Interviewer: What is the target?

Designer: A CATRA-Associated Small Protein domain-containing protein from Micromonosporaceae, possibly just one domain of it. The binder is an antibody Fv. Every structure and change in binding here is computed, not measured.

Interviewer: The target sequence is: MDLPGSWDYETVQDAVDVLQDLVLWEMSTQRWEHVAAILGRIDAALGARDADELRQAVAELEISGPVRILRIGGKTVTGVPQPVLDLRNTLVHKLTPERRNAPEDDRGRQQPR

The starting antibody is: VH: QVQLVQSGAEVKKPGSSVKVSCKASGGSLSRRPLSWVRQAPGQGLEWMGWILILIGTTNYAQKFQGRVIITADESSNTAYMELNSLKSEDTAVYYCAKYEKSRSRFLPGRPSYFLAIWGQGTMVTVSS VL: DIVLTQTPLSLPVSLGDQASISCRSSQSLLDINGINNLHWYLQKPGQSPKLLIYKNSNRASGVPDRFSGSGSGTDFTLKISRVEAEDLGVYFCSQEDDDFQETFGAGTKLELK

Here is the predicted structure of the unmutated complex.
Amino acid sequence: MDLPGSWDYETVQDAVDVLQDLVLWEMSTQRWEHVAAILGRIDAALGARDADELRQAVAELEISGPVRILRIGGKTVTGVPQPVLDLRNTLVHKLTPERRNAPEDDRGRQQPR
Amino acid sequence: QVQLVQSGAEVKKPGSSVKVSCKASGGSLSRRPLSWVRQAPGQGLEWMGWILILIGTTNYAQKFQGRVIITADESSNTAYMELNSLKSEDTAVYYCAKYEKSRSRFLPGRPSYFLAIWGQGTMVTVSS
Amino acid sequence: DIVLTQTPLSLPVSLGDQASISCRSSQSLLDINGINNLHWYLQKPGQSPKLLIYKNSNRASGVPDRFSGSGSGTDFTLKISRVEAEDLGVYFCSQEDDDFQETFGAGTKLELK
Repeated sequence: MDLPGSWDYETVQDAVDVLQDLVLWEMSTQRWEHVAAILGRIDAALGARDADELRQAVAELEISGPVRILRIGGKTVTGVPQPVLDLRNTLVHKLTPERRNAPEDDRGRQQPR
Repeated sequence: QVQLVQSGAEVKKPGSSVKVSCKASGGSLSRRPLSWVRQAPGQGLEWMGWILILIGTTNYAQKFQGRVIITADESSNTAYMELNSLKSEDTAVYYCAKYEKSRSRFLPGRPSYFLAIWGQGTMVTVSS
Repeated sequence: DIVLTQTPLSLPVSLGDQASISCRSSQSLLDINGINNLHWYLQKPGQSPKLLIYKNSNRASGVPDRFSGSGSGTDFTLKISRVEAEDLGVYFCSQEDDDFQETFGAGTKLELK
């Protein structure tokens, strides 16, 4: 049984991974608004130390990104809007390894610099 | 290691419904999508839909929209697929299969998922 | 809808032969990072499918190195360098799109002459 405020290490790693990916996403304004809402949920879950909400919000973020198979026309999508990038940068900072010790096996993941 | 065990074979009449269960052990179903895939005798694989249990989201193949209902009970680590208004062409083996994601890349868009772990299959025969 | 076309549908072989199975996609499966989102499954007689190759060229755990995937974009090939009896069965390619809609090829039955 996890204590309140205990983080599932896999969820934190998944969050960092998807937050690093999203700076390369190209999506419609409507999809970016959806992503912004999810990032707000992640921020709130971190502040409240709500591990279950963090798991749910990170899972939803993971399925909200594009899988670029083919882009034709491309004219209705944009890269990451500045407000989303600002929130993403705040969340990456809150989730950095300096917040807790990571198990050694997590060092196998590569993170953008 | 996660294992998926499905309910036993069923014989059904046309017009009835079937509900197949898929219970996981050795790991949680909730964090990754779980799909249902069927295979008619002598035929190929046909994706029916998936569920992401943690958030309750389902996604159905267009062919089965309106006839398939995928549900789960997180507390029992069990997913269910219900197919309604059965016809003889619904005779098939029904599989549940759990996705895993690639962990090797930070910079793609959405993570790539693939069906890594499959249940043993459940034969459903629809005959008069 | 993305259609996957496998050829041949039946591939008779002798043990020890090299085998090649083609999968052609109606649209490019190449993602923004240069990764091809195509997977291969083997279904042995009387068994459920098993993952063989993921993301075109990565062998799943326990898959012998005689299996290799190649190709890019719309044209993909699974090769078996020396067919063994345990390799007999039906091979399926698959893909998933941006909305997690999954499709399979019709299958290629690898069988003894």

Where does it sit?

Designer: Against helices bearing acidic Glu10, Asp14 and Glu62 and hydrophobic Ile63, and the loop around Pro66. H: and L: mark the antibody's heavy and light chains; unprefixed residues are the target's. Numbering is sequential along each chain. Each design is compared with the parent, the best so far.

Interviewer: In CDR-H3, H:Phe106 and H:Leu107 have no steady target contact. Is binding worse or better with H:Phe106 to Ile and H:Leu107 to Phe?

Designer: Neither; it is predicted to stay about the same. H:Ile106 grazes Gln20 and Asp21, and H:Phe107 forms a backbone hydrogen bond with Asp21, but H:Arg110 leaves Ile63. The changes may cancel.

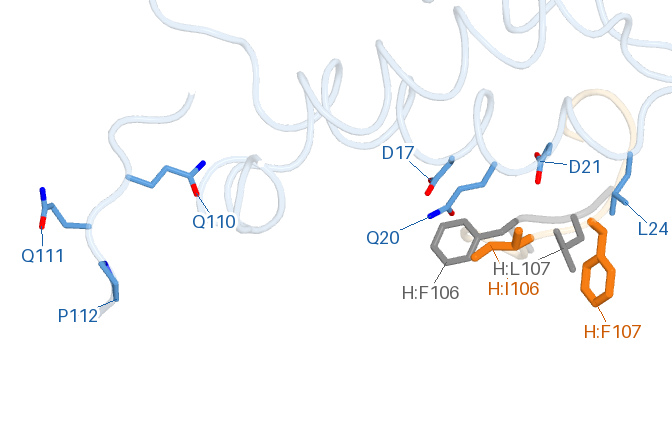
H:Phe106 to Ile and H:Leu107 to Phe near Gln20 and Asp21, with old side chains gray, new ones orange and target residues blue. Here and below, any dashes link polar atoms that lie close in one sampled model; only those that persist from model to model count as bonds in the text.

Interviewer: L:Ser28 brushes Ile69, and L:Phe100 packs against Ile63. Do L:Ser28 to Leu and L:Phe100 to Met hurt binding?

Designer: No, predicted binding is essentially unchanged. Neither new residue holds a contact, but gains in CDR-H3, including H:Arg105 against Asp17, may compensate.

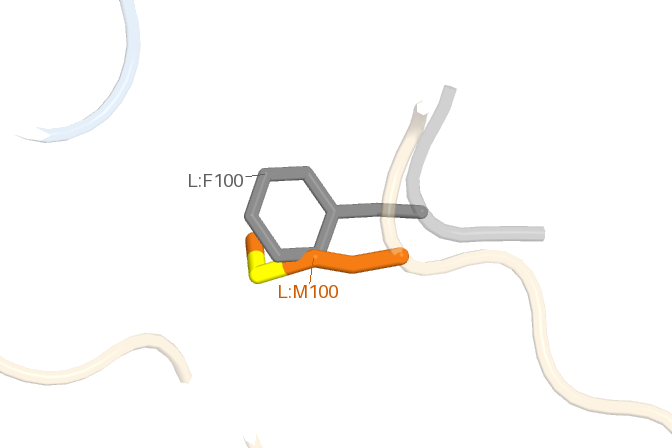
L:Phe100 to Met, with the old binder laid onto the new pose and no target residue close enough to draw.

Interviewer: H:Arg32 in CDR-H1 forms salt bridges with Glu10 and Asp14, while H:Phe106 is free. Would H:Arg32 to Asp with H:Phe106 to Leu make a stronger or weaker binder?

Designer: Neither; the prediction is comparable. The bridges vanish, and H:Leu106 makes a backbone hydrogen bond with Asp21. Those bridges seem dispensable in this pose.

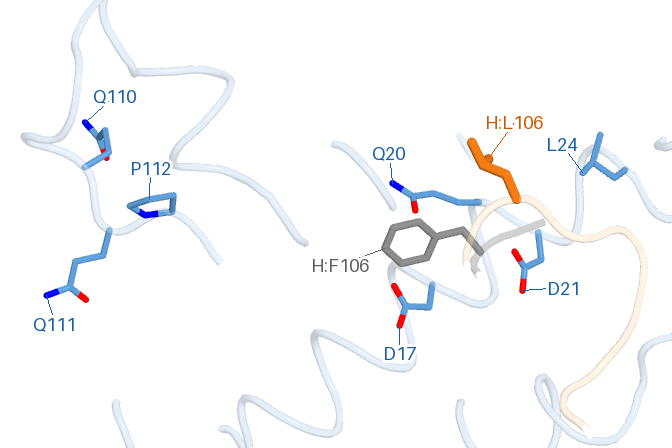
H:Phe106 to Leu near Asp17, Gln20, Asp21 and Leu24.

Interviewer: Take H:Arg32 to Asp again, with H:Arg105 to Ala and L:Leu30 to Val. H:Arg105 has no steady contact, and L:Leu30 skims Arg68 and Ile69. Enhancing, neutral or detrimental?

Designer: Neutral, as predicted. H:Asp32 and H:Ala105 make no stable contact, and L:Val30 skims only Ile69. H:Arg103 gains salt bridges with Asp21 and Glu62, perhaps replacing the lost ones.

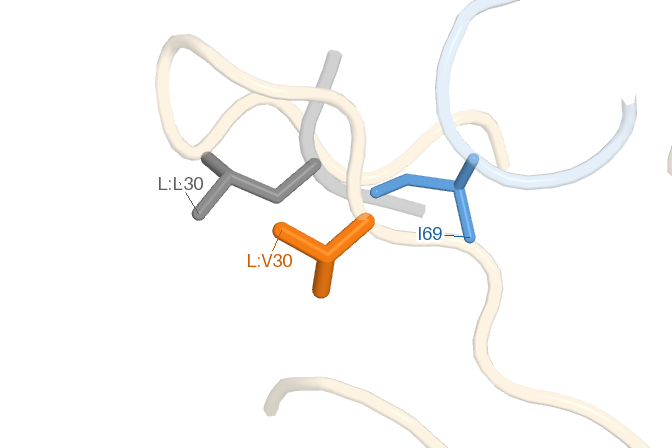
L:Leu30 to Val beside Ile69.

Interviewer: L:Asp99 in CDR-L3 has no lasting contact. Is binding worse or better with L:Asp99 to Tyr?

Designer: Better, by prediction, and this becomes the parent. The tyrosine hydrogen-bonds to Asp21 and packs against Trp25 and Glu62. The pose shifts: H:Trp50 and H:Thr57 meet Ile63 as H:Arg110 leaves it, and H:Arg32 reaches Glu62. A neutral ring with a hydroxyl probably suits this acidic neighbourhood better than a carboxylate.

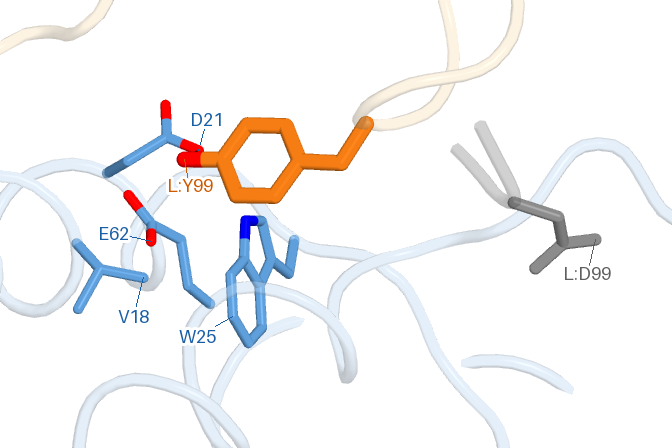
L:Asp99 to Tyr among Val18, Asp21, Trp25 and Glu62, with the old binder laid onto the new pose.

Interviewer: H:Thr57 now rests on Ile63, H:Tyr113 hydrogen-bonds to Glu62, and L:Asn37 has no steady partner. Do H:Thr57 to Ile, H:Tyr113 to Trp and L:Asn37 to Tyr hurt?

Designer: Yes, they hurt predicted binding. H:Ile57 only grazes Ile63, H:Trp113 leans on Glu62 without the hydrogen bond, and L:Tyr37 stays free. The pose moves, pulling H:Trp50 and H:Leu52 off Ile63. That lost packing may matter, though no single mutation can be blamed.

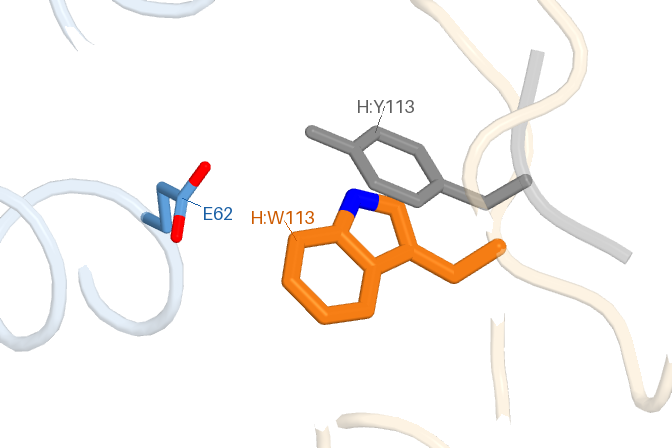
H:Tyr113 to Trp beside Glu62.

Interviewer: In this parent, H:Arg32 bridges to Asp14 and Glu62. Would H:Arg32 to Tyr make a stronger or weaker binder?

Designer: Weaker, in the prediction. Tyrosine hydrogen-bonds to Glu10, but the pose shifts, costing the H:Trp50 contact with Ile63 and the H:Lys101 bridge to Asp17. Since aspartate was tolerated in the earlier pose, the cause may be the ring's bulk or this pose's greater reliance on arginine.

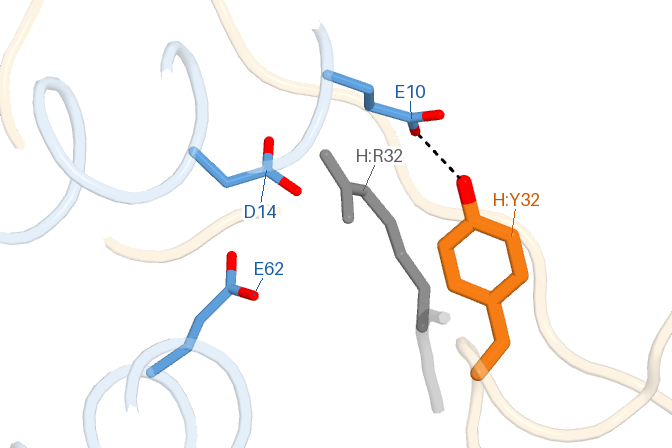
H:Arg32 to Tyr near Glu10, Asp14 and Glu62.

Interviewer: H:Arg31 bridges to Asp8, Glu10 and Asp14; H:Leu54 lies against Arg55 and Gln56; H:Lys101 bridges to Asp14, Asp17 and Glu62. How would you classify H:Arg31 to Tyr, H:Leu54 to Glu and H:Lys101 to Tyr?

Designer: Strongly detrimental to predicted affinity. No reliable pose emerges, so new contacts are unknown. Removing positive charges and adding a negative one plausibly clashes with this acidic face, but the effects cannot be separated.

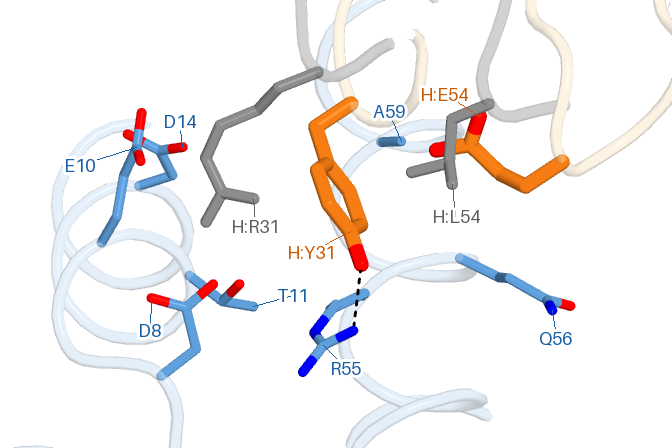
H:Arg31 to Tyr and H:Leu54 to Glu near Asp8, Glu10, Asp14, Arg55 and Gln56.

Interviewer: H:Leu52 in CDR-H2 covers Ala59 and Ile63. Is binding worse or better with H:Leu52 to Thr?

Designer: Predicted to be worse. Threonine holds neither contact, and H:Arg31 loses its bridges to Asp8 and Glu10. The shorter, more polar side chain probably cannot cover this hydrophobic patch.

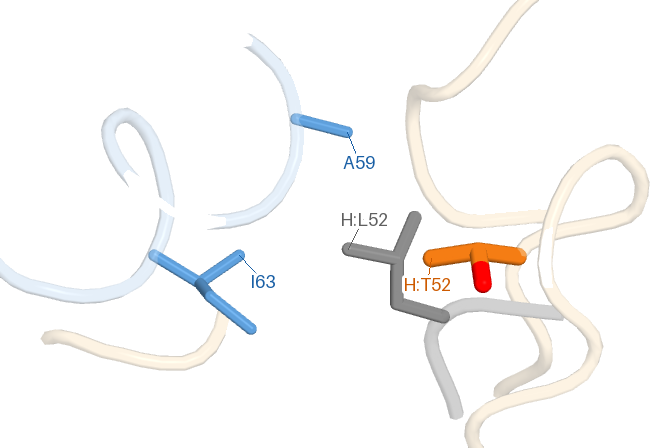
H:Leu52 to Thr beside Ala59 and Ile63.

Interviewer: H:Thr57 touches Ile63, while L:Glu96 has no steady contact. Do H:Thr57 to Glu and L:Glu96 to Leu hurt?

Designer: No, they are predicted to help, and both carry forward. L:Leu96 makes a backbone hydrogen bond with Arg68, which L:Ile2 and L:Leu29 now pack against. H:Pro33 meets Ile63, though L:Tyr99 loses its bond to Asp21. H:Glu57 sits near the like-charged Glu60, so the gain may come from the light chain, but neither mutation is isolated.

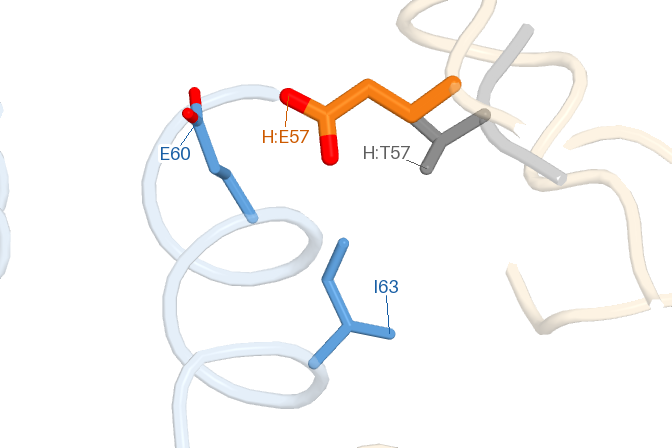
H:Thr57 to Glu near Glu60 and Ile63.

Interviewer: H:Tyr113 still hydrogen-bonds to Glu62. Would H:Tyr113 to Trp alone make a stronger or weaker binder?

Designer: Much weaker, by prediction. Tryptophan scarcely reaches Glu62, and the pose shifts. L:Asp98 gains hydrogen bonds, but H:Pro33 leaves Ile63 and H:Lys101 loses Asp17. Both designs with tryptophan here fare worse, suggesting that tyrosine's hydroxyl or smaller ring matters.

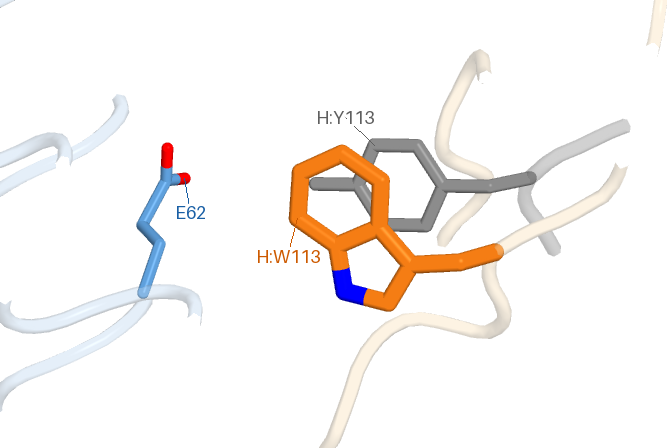
H:Tyr113 to Trp beside Glu62, with the old binder laid onto the new pose.

Interviewer: L:Gln27 in CDR-L1 packs against Ile69 and Leu70 and hydrogen-bonds to the Leu70 backbone. Is L:Gln27 to Arg enhancing, neutral or detrimental?

Designer: Severely detrimental, as modelled. Arginine holds no contact, and L:Leu29 comes off Arg68. A positive charge is probably unwelcome beside a loop carrying Arg68 and Arg71.

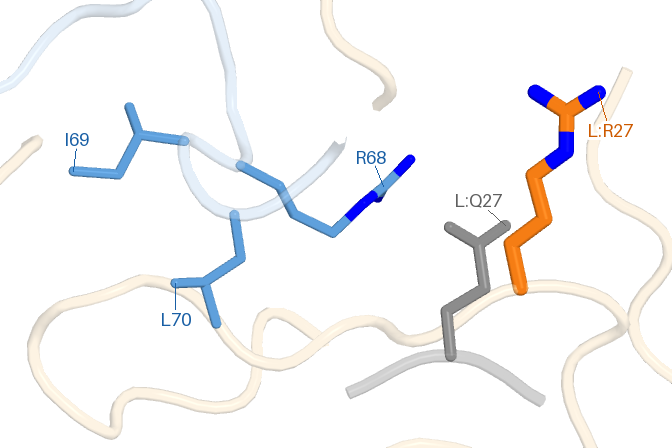
L:Gln27 to Arg near Arg68, Ile69 and Leu70.

Interviewer: H:Arg31 now bridges only to Asp14, H:Leu54 lies against Arg55 and Gln56, and H:Pro111 touches Asp17. Is binding worse or better with H:Arg31 to Thr, H:Leu54 to Ile and H:Pro111 to Thr?

Designer: Predicted to be better, making this the parent. H:Thr31 brushes Arg55, Ala59 and Glu62, H:Ile54 keeps leucine's contacts, and H:Thr111 hydrogen-bonds to Asp21. The pose shifts, and H:Arg103 gains hydrogen bonds with Gln20 and the Asp17 backbone. That polar network may outweigh the lost bridge, though the credit belongs to the set.

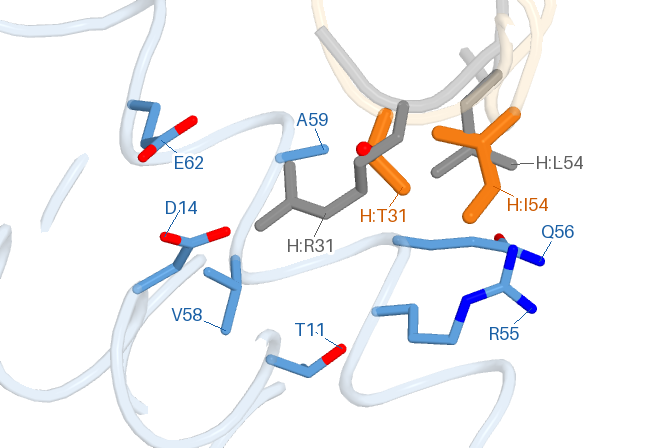
H:Arg31 to Thr and H:Leu54 to Ile near Asp14, Arg55, Gln56, Ala59 and Glu62.

Interviewer: L:Asn37 now touches Val67 and hydrogen-bonds to its backbone. Does L:Asn37 to Tyr hurt?

Designer: No, computed binding is essentially unchanged. Tyrosine keeps the packing without the bond. Arg68 loses L:Ile2 and L:Gln27 but gains a hydrogen bond with L:Gln95, perhaps an even trade.

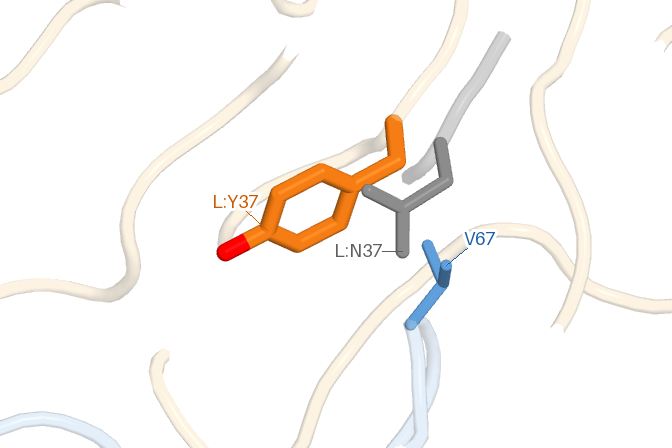
L:Asn37 to Tyr beside Val67.

Interviewer: H:Ser30 has no steady target contact. Would H:Ser30 to Pro make a stronger or weaker binder?

Designer: Neither; predicted binding is comparable. Proline makes no contact either, although H:Ile54 gains a backbone hydrogen bond with Gln56. The position seems peripheral.

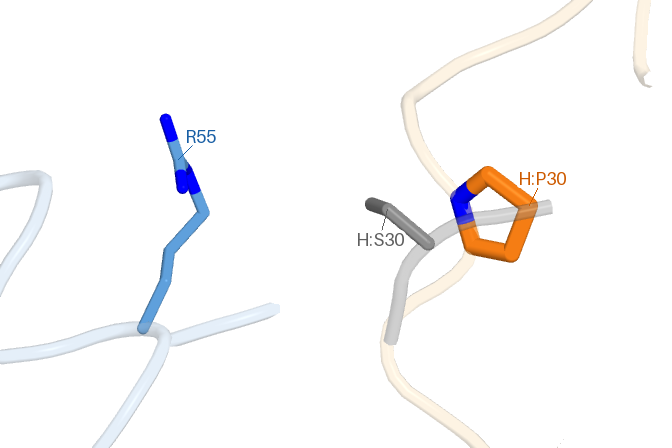
H:Ser30 to Pro near Arg55.

Interviewer: H:Leu52 covers Ala59 and Ile63, H:Arg103 bridges to Asp17 and Asp21 and bonds to Gln20, and L:Ser61 is free. How would you classify H:Leu52 to Lys, H:Arg103 to Leu and L:Ser61 to Leu?

Designer: Highly detrimental in the prediction, with no trustworthy pose. Putting charge on the hydrophobic patch while removing it from the acidic one is a likely cause, though the individual effects are unknown.

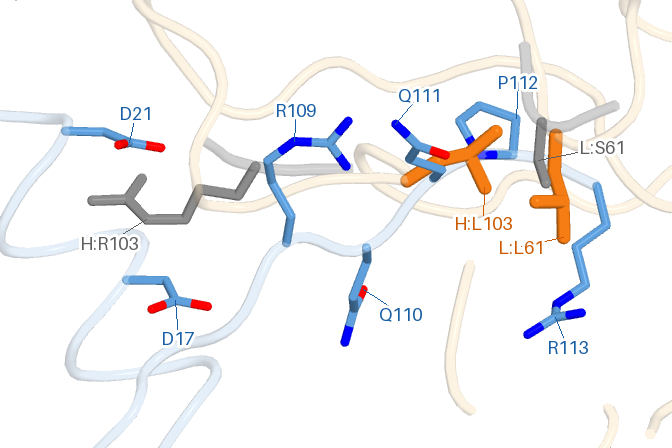
H:Arg103 to Leu and L:Ser61 to Leu, laid onto the parent's pose, with Asp17, Asp21 and Arg109 to Arg113.

Interviewer: Which design is best overall?

Designer: The one combining L:Asp99 to Tyr, H:Thr57 to Glu, L:Glu96 to Leu, H:Arg31 to Thr, H:Leu54 to Ile and H:Pro111 to Thr. It is predicted to bind far better than the start, with a confidently modelled interface.

Its sequence is: VH: QVQLVQSGAEVKKPGSSVKVSCKASGGSLSTRPLSWVRQAPGQGLEWMGWILIIIGETNYAQKFQGRVIITADESSNTAYMELNSLKSEDTAVYYCAKYEKSRSRFLPGRTSYFLAIWGQGTMVTVSS VL: DIVLTQTPLSLPVSLGDQASISCRSSQSLLDINGINNLHWYLQKPGQSPKLLIYKNSNRASGVPDRFSGSGSGTDFTLKISRVEAEDLGVYFCSQLDDYFQETFGAGTKLELK

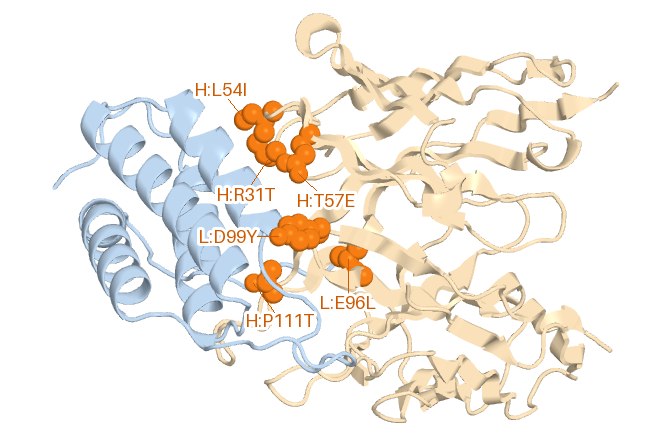
The final complex, with the target pale blue, the binder pale orange and side chains that differ from the start as orange spheres.

Interviewer: What does this target want from a binder?

Designer: The predictions favor positive side chains at H:32, H:101 and H:103, facing Asp14, Asp17, Asp21 and Glu62, with H:Thr111 bonding to Asp21. Around Ala59 and Ile63 they favor hydrophobic cover from H:Leu52, joined by H:Pro33, H:Trp50 and L:Phe100. Tyrosine suits L:99, where it ends up against the target's Arg31 and Ser64.

The loop from Val67 to Arg71 takes neutral hydrogen bonding from L:Gln27, packing from L:Leu30 and L:Ile32, and salt bridges from L:Asp97 and L:Asp98.

The predictions argue against arginine at L:27, tryptophan at H:113, tyrosine at H:32, a short polar residue at H:52, and combinations that strip positive charge from H:101 or H:103.